# Side-chain requirements of an antibody interface with a Flavobacteriales immunity protein

A binder at this site has to cover nonpolar side chains on a set of strands while meeting the polar backbone groups, tyrosines and charges around them. The target is an Immunity protein 35 domain-containing protein from Flavobacteriales, and the binder is an antibody Fv.

Target sequence: MMITKEEAYHKIKSYLDKNINYSSIDSVDKIALTLKDEMAYPIAYGKYKGEKINYYAISYGEIWGMEERSMGILIHAKSGEILYIITPHGYLDIDEEE

Starting Fv: VH: QVQLQESGAGLVKPSETLSLTCGVAGGSIYNDYFSWIRQPPGKGLEWIGEINVFMPPLYNPSLKSRVTISVDTSKSQFSLKLSSVTAADTAVYYCARGEGLSDGQVTIAYWGQGTLVTVSS VL: DIQMTQSPSILSASVGDRVTITCRASQSVGNYLAWYQQKPGKAPTLVIYDASNLLSGVPSRFSGTESGTEFTLTISSLQPDDFATYYCQQKSNIHFTFGQGTKLEIK

Backbone model:
């Protein structure tokens, strides 16, 4: 059973609100669902690297110095686990407090 | 099965613009970094630049003034334009997909089959 | 900028030999070094990443090591399928740089 786009968006926004000083986030209707059976290549980073999974992705912005930079954030479509962030300089782990 | 497919004109006239497209099969475009790399016949590999769907591209400083890389999410495609070509730009052009290293740095993991572009004199 | 120098440029060897190819960085690159194999007329394929990690599906006869700015690719018992050109590649900053290649030929 997959979580809905709205559930995925809420979880992502909740994470960003708590952990990231972001400047913008795309609207929920811009969230992209990728199905594992449609994937050309497996997940590229983190816990699920090398696996094909269903996931949602959305873009958000951060201010870096004088410029806004775009980021991507991925969430597991079944568990609602946030996977990782894609930045201009590579992949970032999700902050874990313990 | 071809997962990355380079396409575009195989012959380009000097001073014109080389234009290539790389299609990504399926819907995995959102989790990847993509690169363009070229190889002149009988010579080594030269990285051209890198892009992903969220961010502006990074370019090889030696080519930066002539290169544009872009992404089209609706078509799951990446494009390369190299302006003002000369015979020195004759090469096999590859698109490639990155993969994350343990510290989050990107490496080039999967390569397309490549397409030869010849700049006629 | 970082230069990657491979040696030897050409290596002649026989099936069953142990071969070693070396890549030296002009300055420290940490472990951000990959090895690629390229057969004639084909695209390169990744063999080793992070200096020493074998990509899934690559035979265990391949290994990588690092010592300072020197990196090695070793094939412990050369097979016919291993005759190819090998490239090292670094990304210690945001730009990729390849070594000039080592052609591994049948003796």
């Amino acid at each position: 059973m997959m979580i809905t786009k709205e559930e995925a968006y809420h979880k992502i926004k909740s994470y960003l609100d708590k952990n990231i000083n972001y400047s913008s986030i795309d609207s929920v209707d811009k969230i992209a669902l990728t199905l594992k059976d449609e994937m050309a290549y497996p997940i590229a980073y983190g816990k699920y690297k090398g696996e094909k999974i269903n996931y949602y992705a959305i873009s958000y912005g951060e201010i870096w110095g004088m410029e806004e930079r775009s980021m991507g954030i991925l969430i597991h479509a079944k568990s609602g686990e946030i996977l990782y962030i894609i930045t201009p300089h590579g992949y970032l782990d999700i902050d874990e407090e313990e | 099965q071809v997962q990355l497919q380079e396409s575009g004109a195989g012959l380009v006239k000097p001073s014109e613009t080389l234009s290539l497209t790389c299609g990504v099969a399926g819907g995995s475009i959102y989790n990847d970094y993509f690169s363009w790399i070229r190889q002149p016949p009988g010579k080594g590999l030269e990285w051209i630049g890198e892009i992903n769907v969220f961010m502006p591209p990074l370019y090889n400083p030696s080519l930066k003034s002539r290169v544009t890389i872009s992404v089209d999410t609706s078509k799951s495609q990446f494009s390369l334009k190299l302006s003002s070509v000369t015979a020195a730009d004759t090469a096999v052009y590859y698109c490639a997909r990155g993969e994350g290293l343990s510290d989050g740095q990107v490496t080039i993991a999967y390569w397309g089959q490549g397409t030869l572009v010849t700049v006629s004199s | 900028d970082i230069q990657m120098t491979q040696s030897p440029s050409i290596l002649s060897a026989s099936v069953g030999d142990r071969v070693t190819i070396t890549c030296r960085a002009s300055q420290s690159v940490g472990n951000y070094l990959a090895w690629y194999q390229q057969k004639p007329g084909k695209a390169p394929t990744l063999v080793i990443y992070d200096a020493s990690n074998l990509l899934s599906g690559v035979p265990s006869r391949f290994s990588g090591t690092e010592s300072g700015t020197e990196f090695t690719l070793t094939i412990s018992s050369l097979q016919p399928d291993d005759f190819a050109t090998y490239y090292c590649q670094q990304k210690s900053n945001i730009h990729f740089t390849f070594g000039q290649g080592t052609k591994l030929e049948i003796k």

Heavy- and light-chain residues carry the prefixes H: and L:, and target residues carry none. Numbering runs sequentially along each chain and follows no antibody scheme. All structures and effects described here are model predictions that have not been checked by experiment. Each round mutates the baseline, meaning the best design so far, and is compared with it.

## CDR-H3 and the flanking loops

Round 1 introduces H:L101Y + L:I94S. In the starting design, H:L101 of CDR-H3 grazes Y45, and L:I94 of CDR-L3 rests against H89. Set against this baseline, the variant shows far superior predicted binding, and both mutations are carried forward. H:Y101 lies against K49, while L:S94 only brushes P88 and H89. An aromatic ring along the lysine chain may help, as may a smaller polar residue beside H89, but the two contributions cannot be separated.

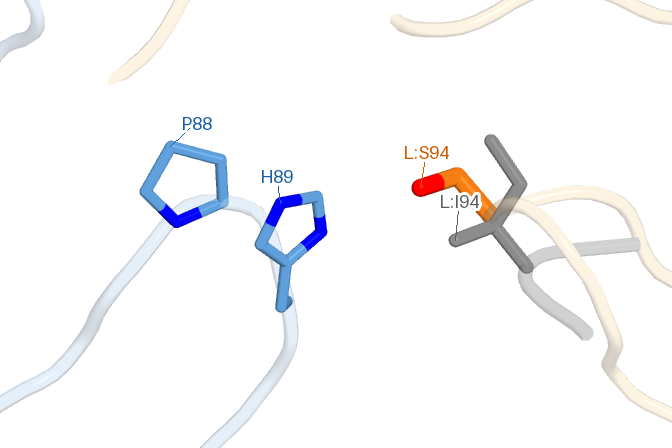
L:I94S beside target P88 and H89, with the old side chain in gray, the new one in orange and target residues in blue. The close-ups each come from a single predicted structure, whose polar contacts are dashed; the text follows the consensus of the predictions, so the two can differ.

Round 2 tests H:G104W in CDR-H3, where the glycine shares a main-chain hydrogen bond with Y91. The prediction is a large impairment. The tryptophan reaches W64, T87, H89 and L92, but the bond to Y91 is gone. Its bulk probably prevents the close backbone approach that glycine allows, and the new contacts do not compensate.

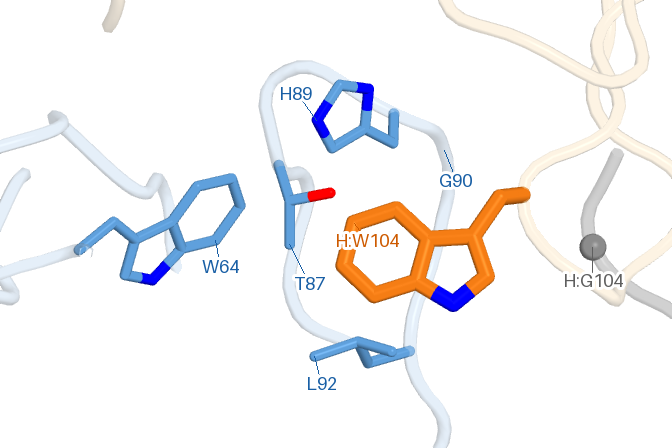
H:G104W among target W64, T87, H89, G90 and L92, with the old binder laid onto the new pose.

Round 3 combines H:G26K + H:E99Y. H:G26 in CDR-H1 lightly touches E38, while H:E99 in CDR-H3 contacts A44 and forms a salt bridge with K49. The modelled variant may well bind far less tightly than the baseline. It has no reliable placement on the target, so new contacts cannot be assigned. Loss of the charge pair is a plausible cause, although either mutation could contribute.

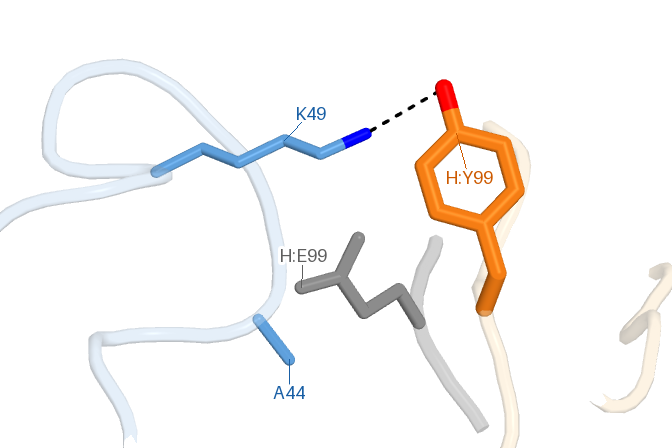
H:E99Y shown with target A44 and K49.

Round 4 makes H:G100L in CDR-H3, at a glycine whose backbone hydrogen-bonds to K49 and to the main chain of A44. Relative to the baseline, predicted binding deteriorates sharply. No dependable bound arrangement emerges. A backbone held this close to the target probably leaves little room for a side chain, and the loop may also need a conformation that glycine adopts more easily.

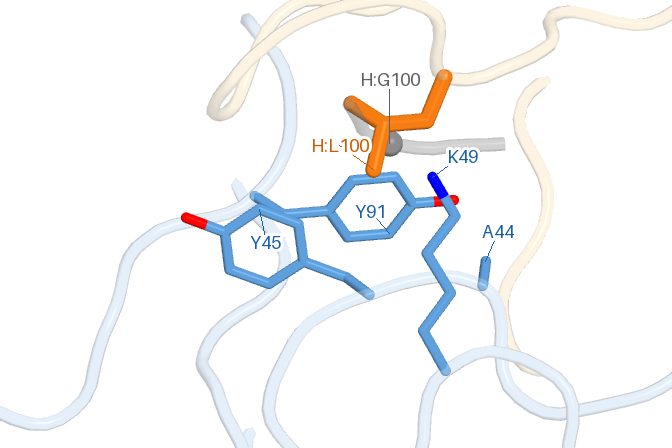
H:G100L shown with target A44, Y45, K49 and Y91.

## CDR-H2, CDR-L3 and the base of CDR-H3

Round 5 examines H:F54L in CDR-H2. The phenylalanine covers strand residues S59, M71, G72 and I86, and its backbone hydrogen-bonds to S70. Bearing leucine, the binder is expected to bind less strongly. Only the G72 contact survives at this position, though H:S28 gains a main-chain bond to E38. Leucine is hydrophobic too, but seems unable to span the surface that a flat ring covers.

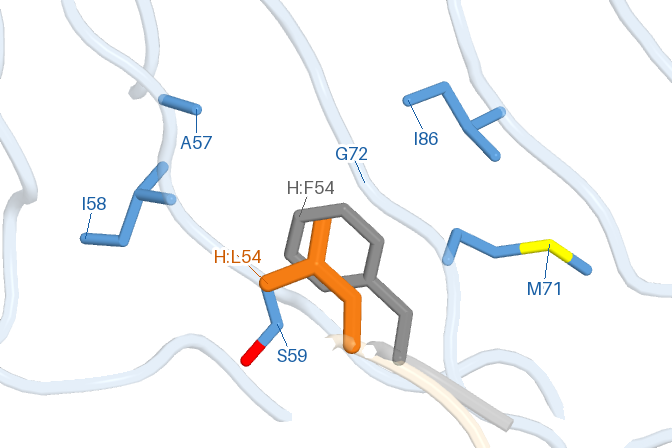
H:F54L beside target A57, I58, S59, M71, G72 and I86.

Round 6 makes L:K91N at a CDR-L3 position with no persistent target contact. When it is introduced, the modelled complex is about as tight as before, and the baseline stays. The asparagine also has no stable partner on the target. Elsewhere, H:S28 bonds to the E38 backbone, and H:N31 meets I43 and bonds to the A44 backbone, yet these additions bring no evident benefit.

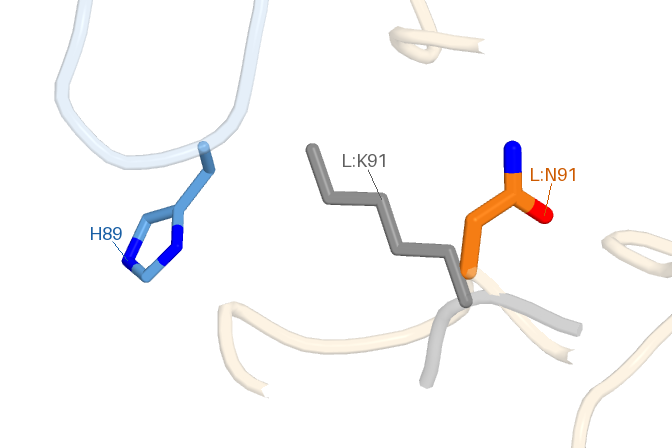
L:K91N shown with target H89.

Round 7 pairs H:F54N + H:R97W. H:F54 covers the strand patch around G72, while H:R97 in CDR-H3 leans on Y41 and hydrogen-bonds to the P42 backbone. Compared with the baseline, the variant's computed binding is inferior.

The binder shifts on the target. H:N54 bonds to Y55 and touches I86, whereas H:W97 makes no lasting contact. CDR-H1 gains contacts with Y41, K49 and Y91 but loses others with A32 and Y55, and H:M55 leaves T87. Removing two anchoring side chains may explain the shift, but the cost cannot be assigned to either alone.

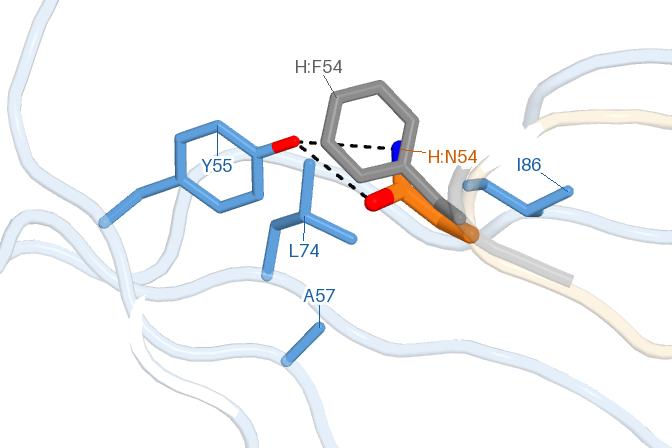
H:F54N near target Y55, A57, L74 and I86, with the old binder laid onto the new pose.

## Glycines in CDR-H3 and CDR-H1

Round 8 tests H:G100I, replacing the glycine whose backbone bonds to A44 and K49. A large impairment is the predicted result. As with leucine, the binder cannot be placed with confidence. Two differently branched side chains fare alike, which supports the inference that this position depends on glycine's small size or backbone freedom.

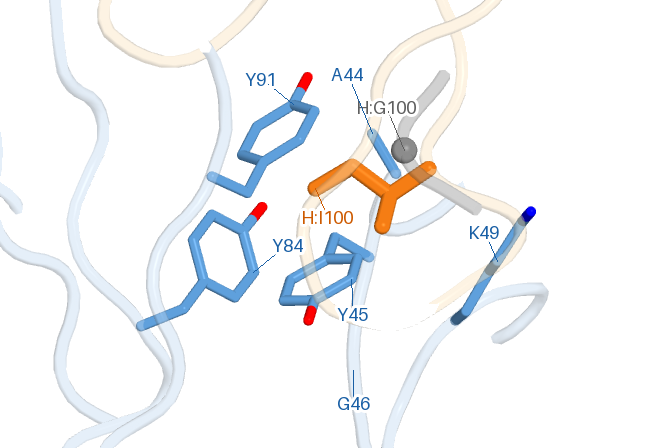
H:G100I near target A44, Y45, K49 and Y91, with the variant laid onto the earlier design's pose.

Round 9 introduces H:G26N, where the CDR-H1 glycine makes only glancing contact with E38. Taken alone, this mutation is expected to leave binding about as tight as in the baseline, and it is not kept. The asparagine skims E38, M39 and A40 without engaging them firmly, suggesting a peripheral position with room for a small polar side chain.

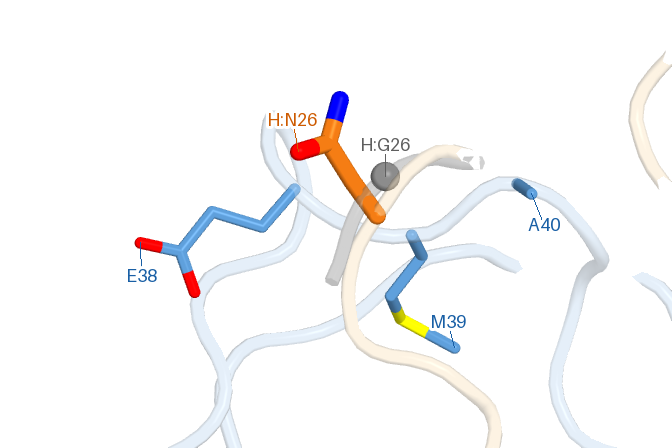
H:G26N beside target E38, M39 and A40.

## The surfaces around target I86 and K49

Round 10 makes H:M55I in CDR-H2, where methionine lies across I86, T87 and P88. Predicted binding improves relative to the baseline, and the mutation is carried forward. Isoleucine keeps the same partners. Its neighbor H:F54 gains A57 and I58 while releasing M71, H:S28 gains a main-chain bond to E38, and H:Y101 loses its contact with K49. The shorter, less flexible side chain may cost less to immobilize and may help seat the adjacent ring.

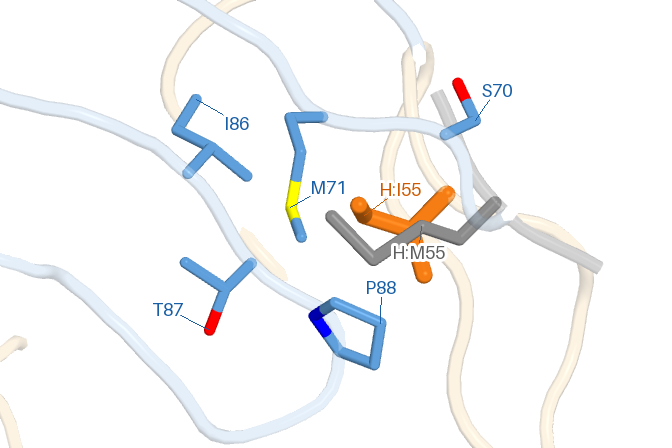
H:M55I beside target S70, M71, I86, T87 and P88.

Round 11 tests H:Y33H in CDR-H1. The tyrosine sits against I86, G90 and Y91 and hydrogen-bonds to the backbones of T87 and G90. With histidine, the binder is predicted to hold the target less strongly. H:H33 retains G90 and Y91 and forms a hydrogen bond to Y91, but loses I86 and the original backbone bonds. H:E99 gains contact with A44, while H:G104 loses a bond to Y45. A smaller, more polar ring probably suits the surface beside I86 less well.

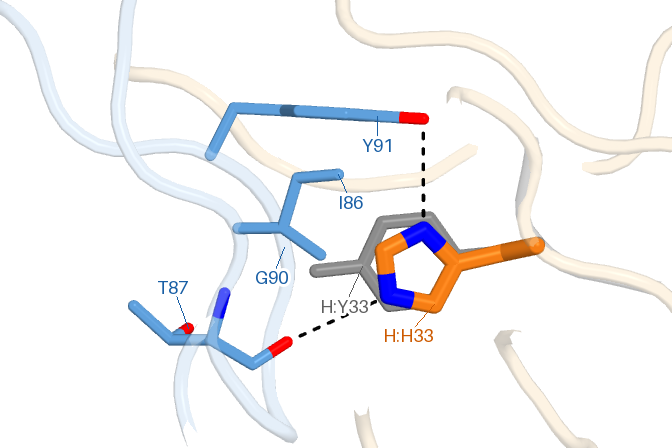
H:Y33H beside target I86, T87, G90 and Y91.

Round 12 makes H:E99P, replacing the CDR-H3 glutamate that lies along K49 and pairs with its charge. With this mutation, the predicted complex is much weaker. Its geometry is too uncertain to give contacts. Proline removes the charge and also restricts the backbone next to H:G100, so it may disturb both the salt bridge and the neighboring hydrogen bonds.

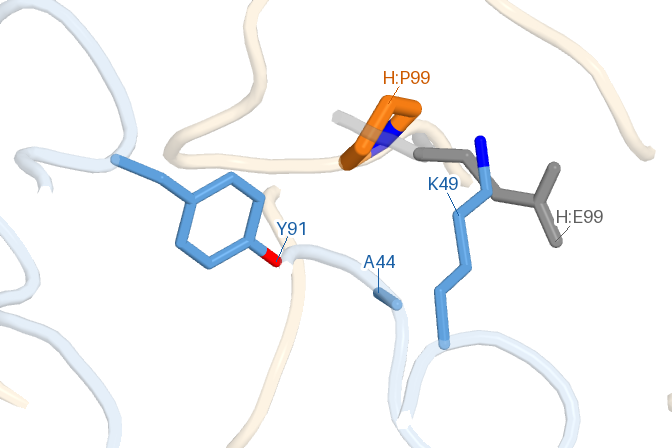
H:E99P near target A44, K49 and Y91, with the variant laid onto the earlier design's pose.

Round 13 introduces H:Y33F at the tyrosine that contacts I86, G90 and Y91 and bonds to the T87 and G90 backbones. Set against the baseline, the variant has superior computed binding and becomes the new baseline. Phenylalanine preserves the ring contacts without the hydrogen bonds. Elsewhere, H:F54 loses I86 and H:G104 loses its bond to Y45.

Together with the histidine result, this suggests that nonpolar ring contact matters most here. A buried hydroxyl must give up its bonds to water, and its bonds to the target may not repay that cost.

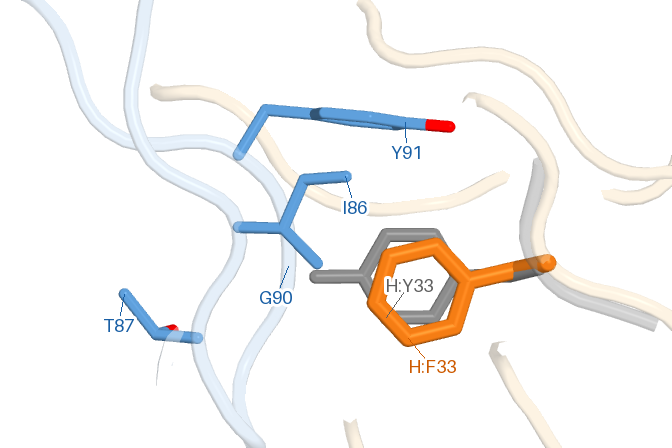
H:Y33F beside target I86, T87, G90 and Y91.

Round 14 tests H:E99L, again replacing the salt-bridge partner of K49. The model points to a probable impairment. Leucine contacts A44 and K49 but cannot pair with the charge. At Y41, a backbone bond from H:V2 appears and a contact from H:Y110 disappears. Every variant lacking H:E99 fares worse, consistent with a useful salt bridge. Leucine may cost less than proline because it preserves the loop's shape.

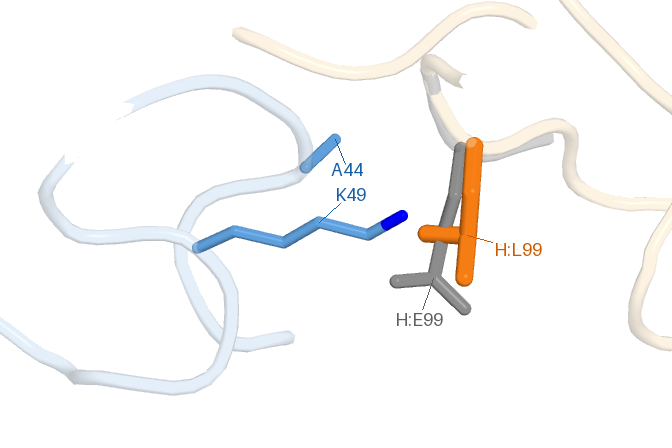
H:E99L beside target A44 and K49.

## The CDR-H1 edge and the CDR-H3 stem

Round 15 makes H:S28E in CDR-H1. The serine touches and hydrogen-bonds to T34, and shares a main-chain bond with E38. On its own, this mutation may well loosen binding, according to the model. Glutamate keeps the main-chain bond but loses T34 and brings its negative charge close to E38. Repulsion and the lost hydrogen bond probably outweigh a new contact between H:V2 and Y41.

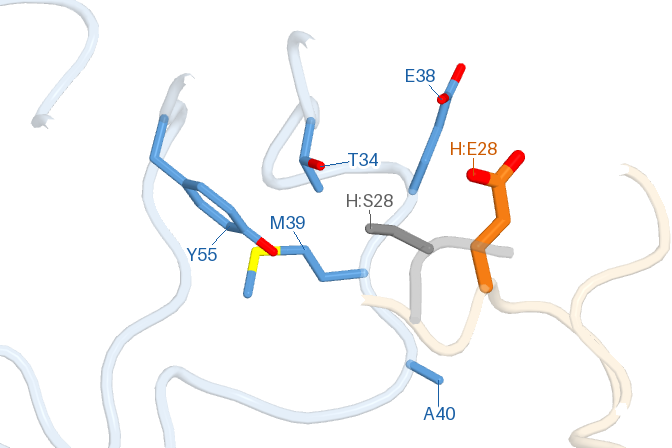
H:S28E near target T34, E38, M39, A40 and Y55.

Round 16 introduces H:G98L in CDR-H3, where glycine is in marginal contact with A44 and Y91. Relative to the baseline, expected binding deteriorates. Leucine only grazes A44, while H:N31 exchanges I43 for Y55 and H:F54 regains I86. These contacts do not clearly explain the loss, though altered loop geometry is a possibility.

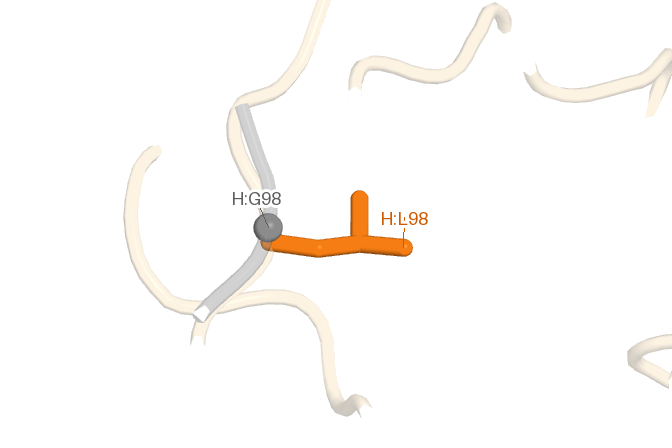
H:G98L, with no target residue close enough to be drawn.

## The complete interface

The best design carries H:Y33F + H:M55I + H:L101Y + L:I94S. It is predicted to bind far better than the starting Fv, and its interface is modelled with confidence.

Final Fv: VH: QVQLQESGAGLVKPSETLSLTCGVAGGSIYNDFFSWIRQPPGKGLEWIGEINVFIPPLYNPSLKSRVTISVDTSKSQFSLKLSSVTAADTAVYYCARGEGYSDGQVTIAYWGQGTLVTVSS VL: DIQMTQSPSILSASVGDRVTITCRASQSVGNYLAWYQQKPGKAPTLVIYDASNLLSGVPSRFSGTESGTEFTLTISSLQPDDFATYYCQQKSNSHFTFGQGTKLEIK

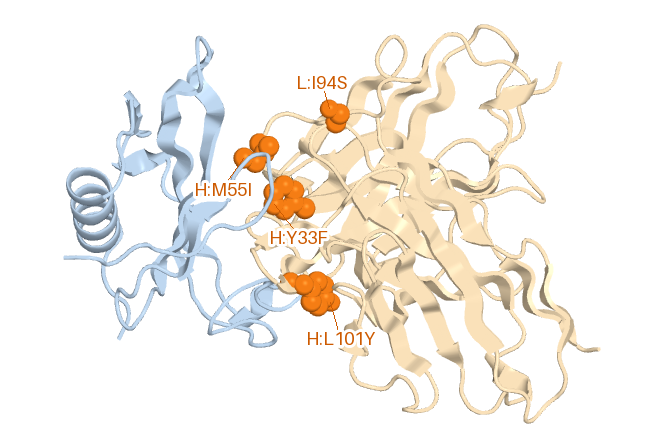
The whole final complex, with the target in pale blue, the binder in pale orange and side chains that differ from the start as orange spheres.

## What the target asks of a binder

The predictions favor an interface carried by the heavy chain, with hydrophobic side chains over the target's strands and the adjoining loop. Phenylalanine is preferred at H:33, against I86, G90 and Y91, and at H:54, over A57, I58, S59 and G72. Isoleucine at H:55 suits I86, T87 and P88. H:Y101 and L:S94 are favored as a pair, although neither keeps a firm target contact in the final model.

Around this core, the models favor glutamate at H:99 opposite K49 and a small hydrogen-bonding residue, serine, at H:28 beside T34. They prefer glycine at H:100 and H:104, where the backbone itself bonds to the target, and also at H:98. H:R97 joins H:Q3, H:L4 and H:Y110 around Y41, though its individual contribution is not isolated.

The predictions argue against bulky replacements for these CDR-H3 glycines, loss of the H:99 charge (especially to proline), an acidic side chain beside E38, and smaller or more polar residues in place of the phenylalanines at H:33 and H:54.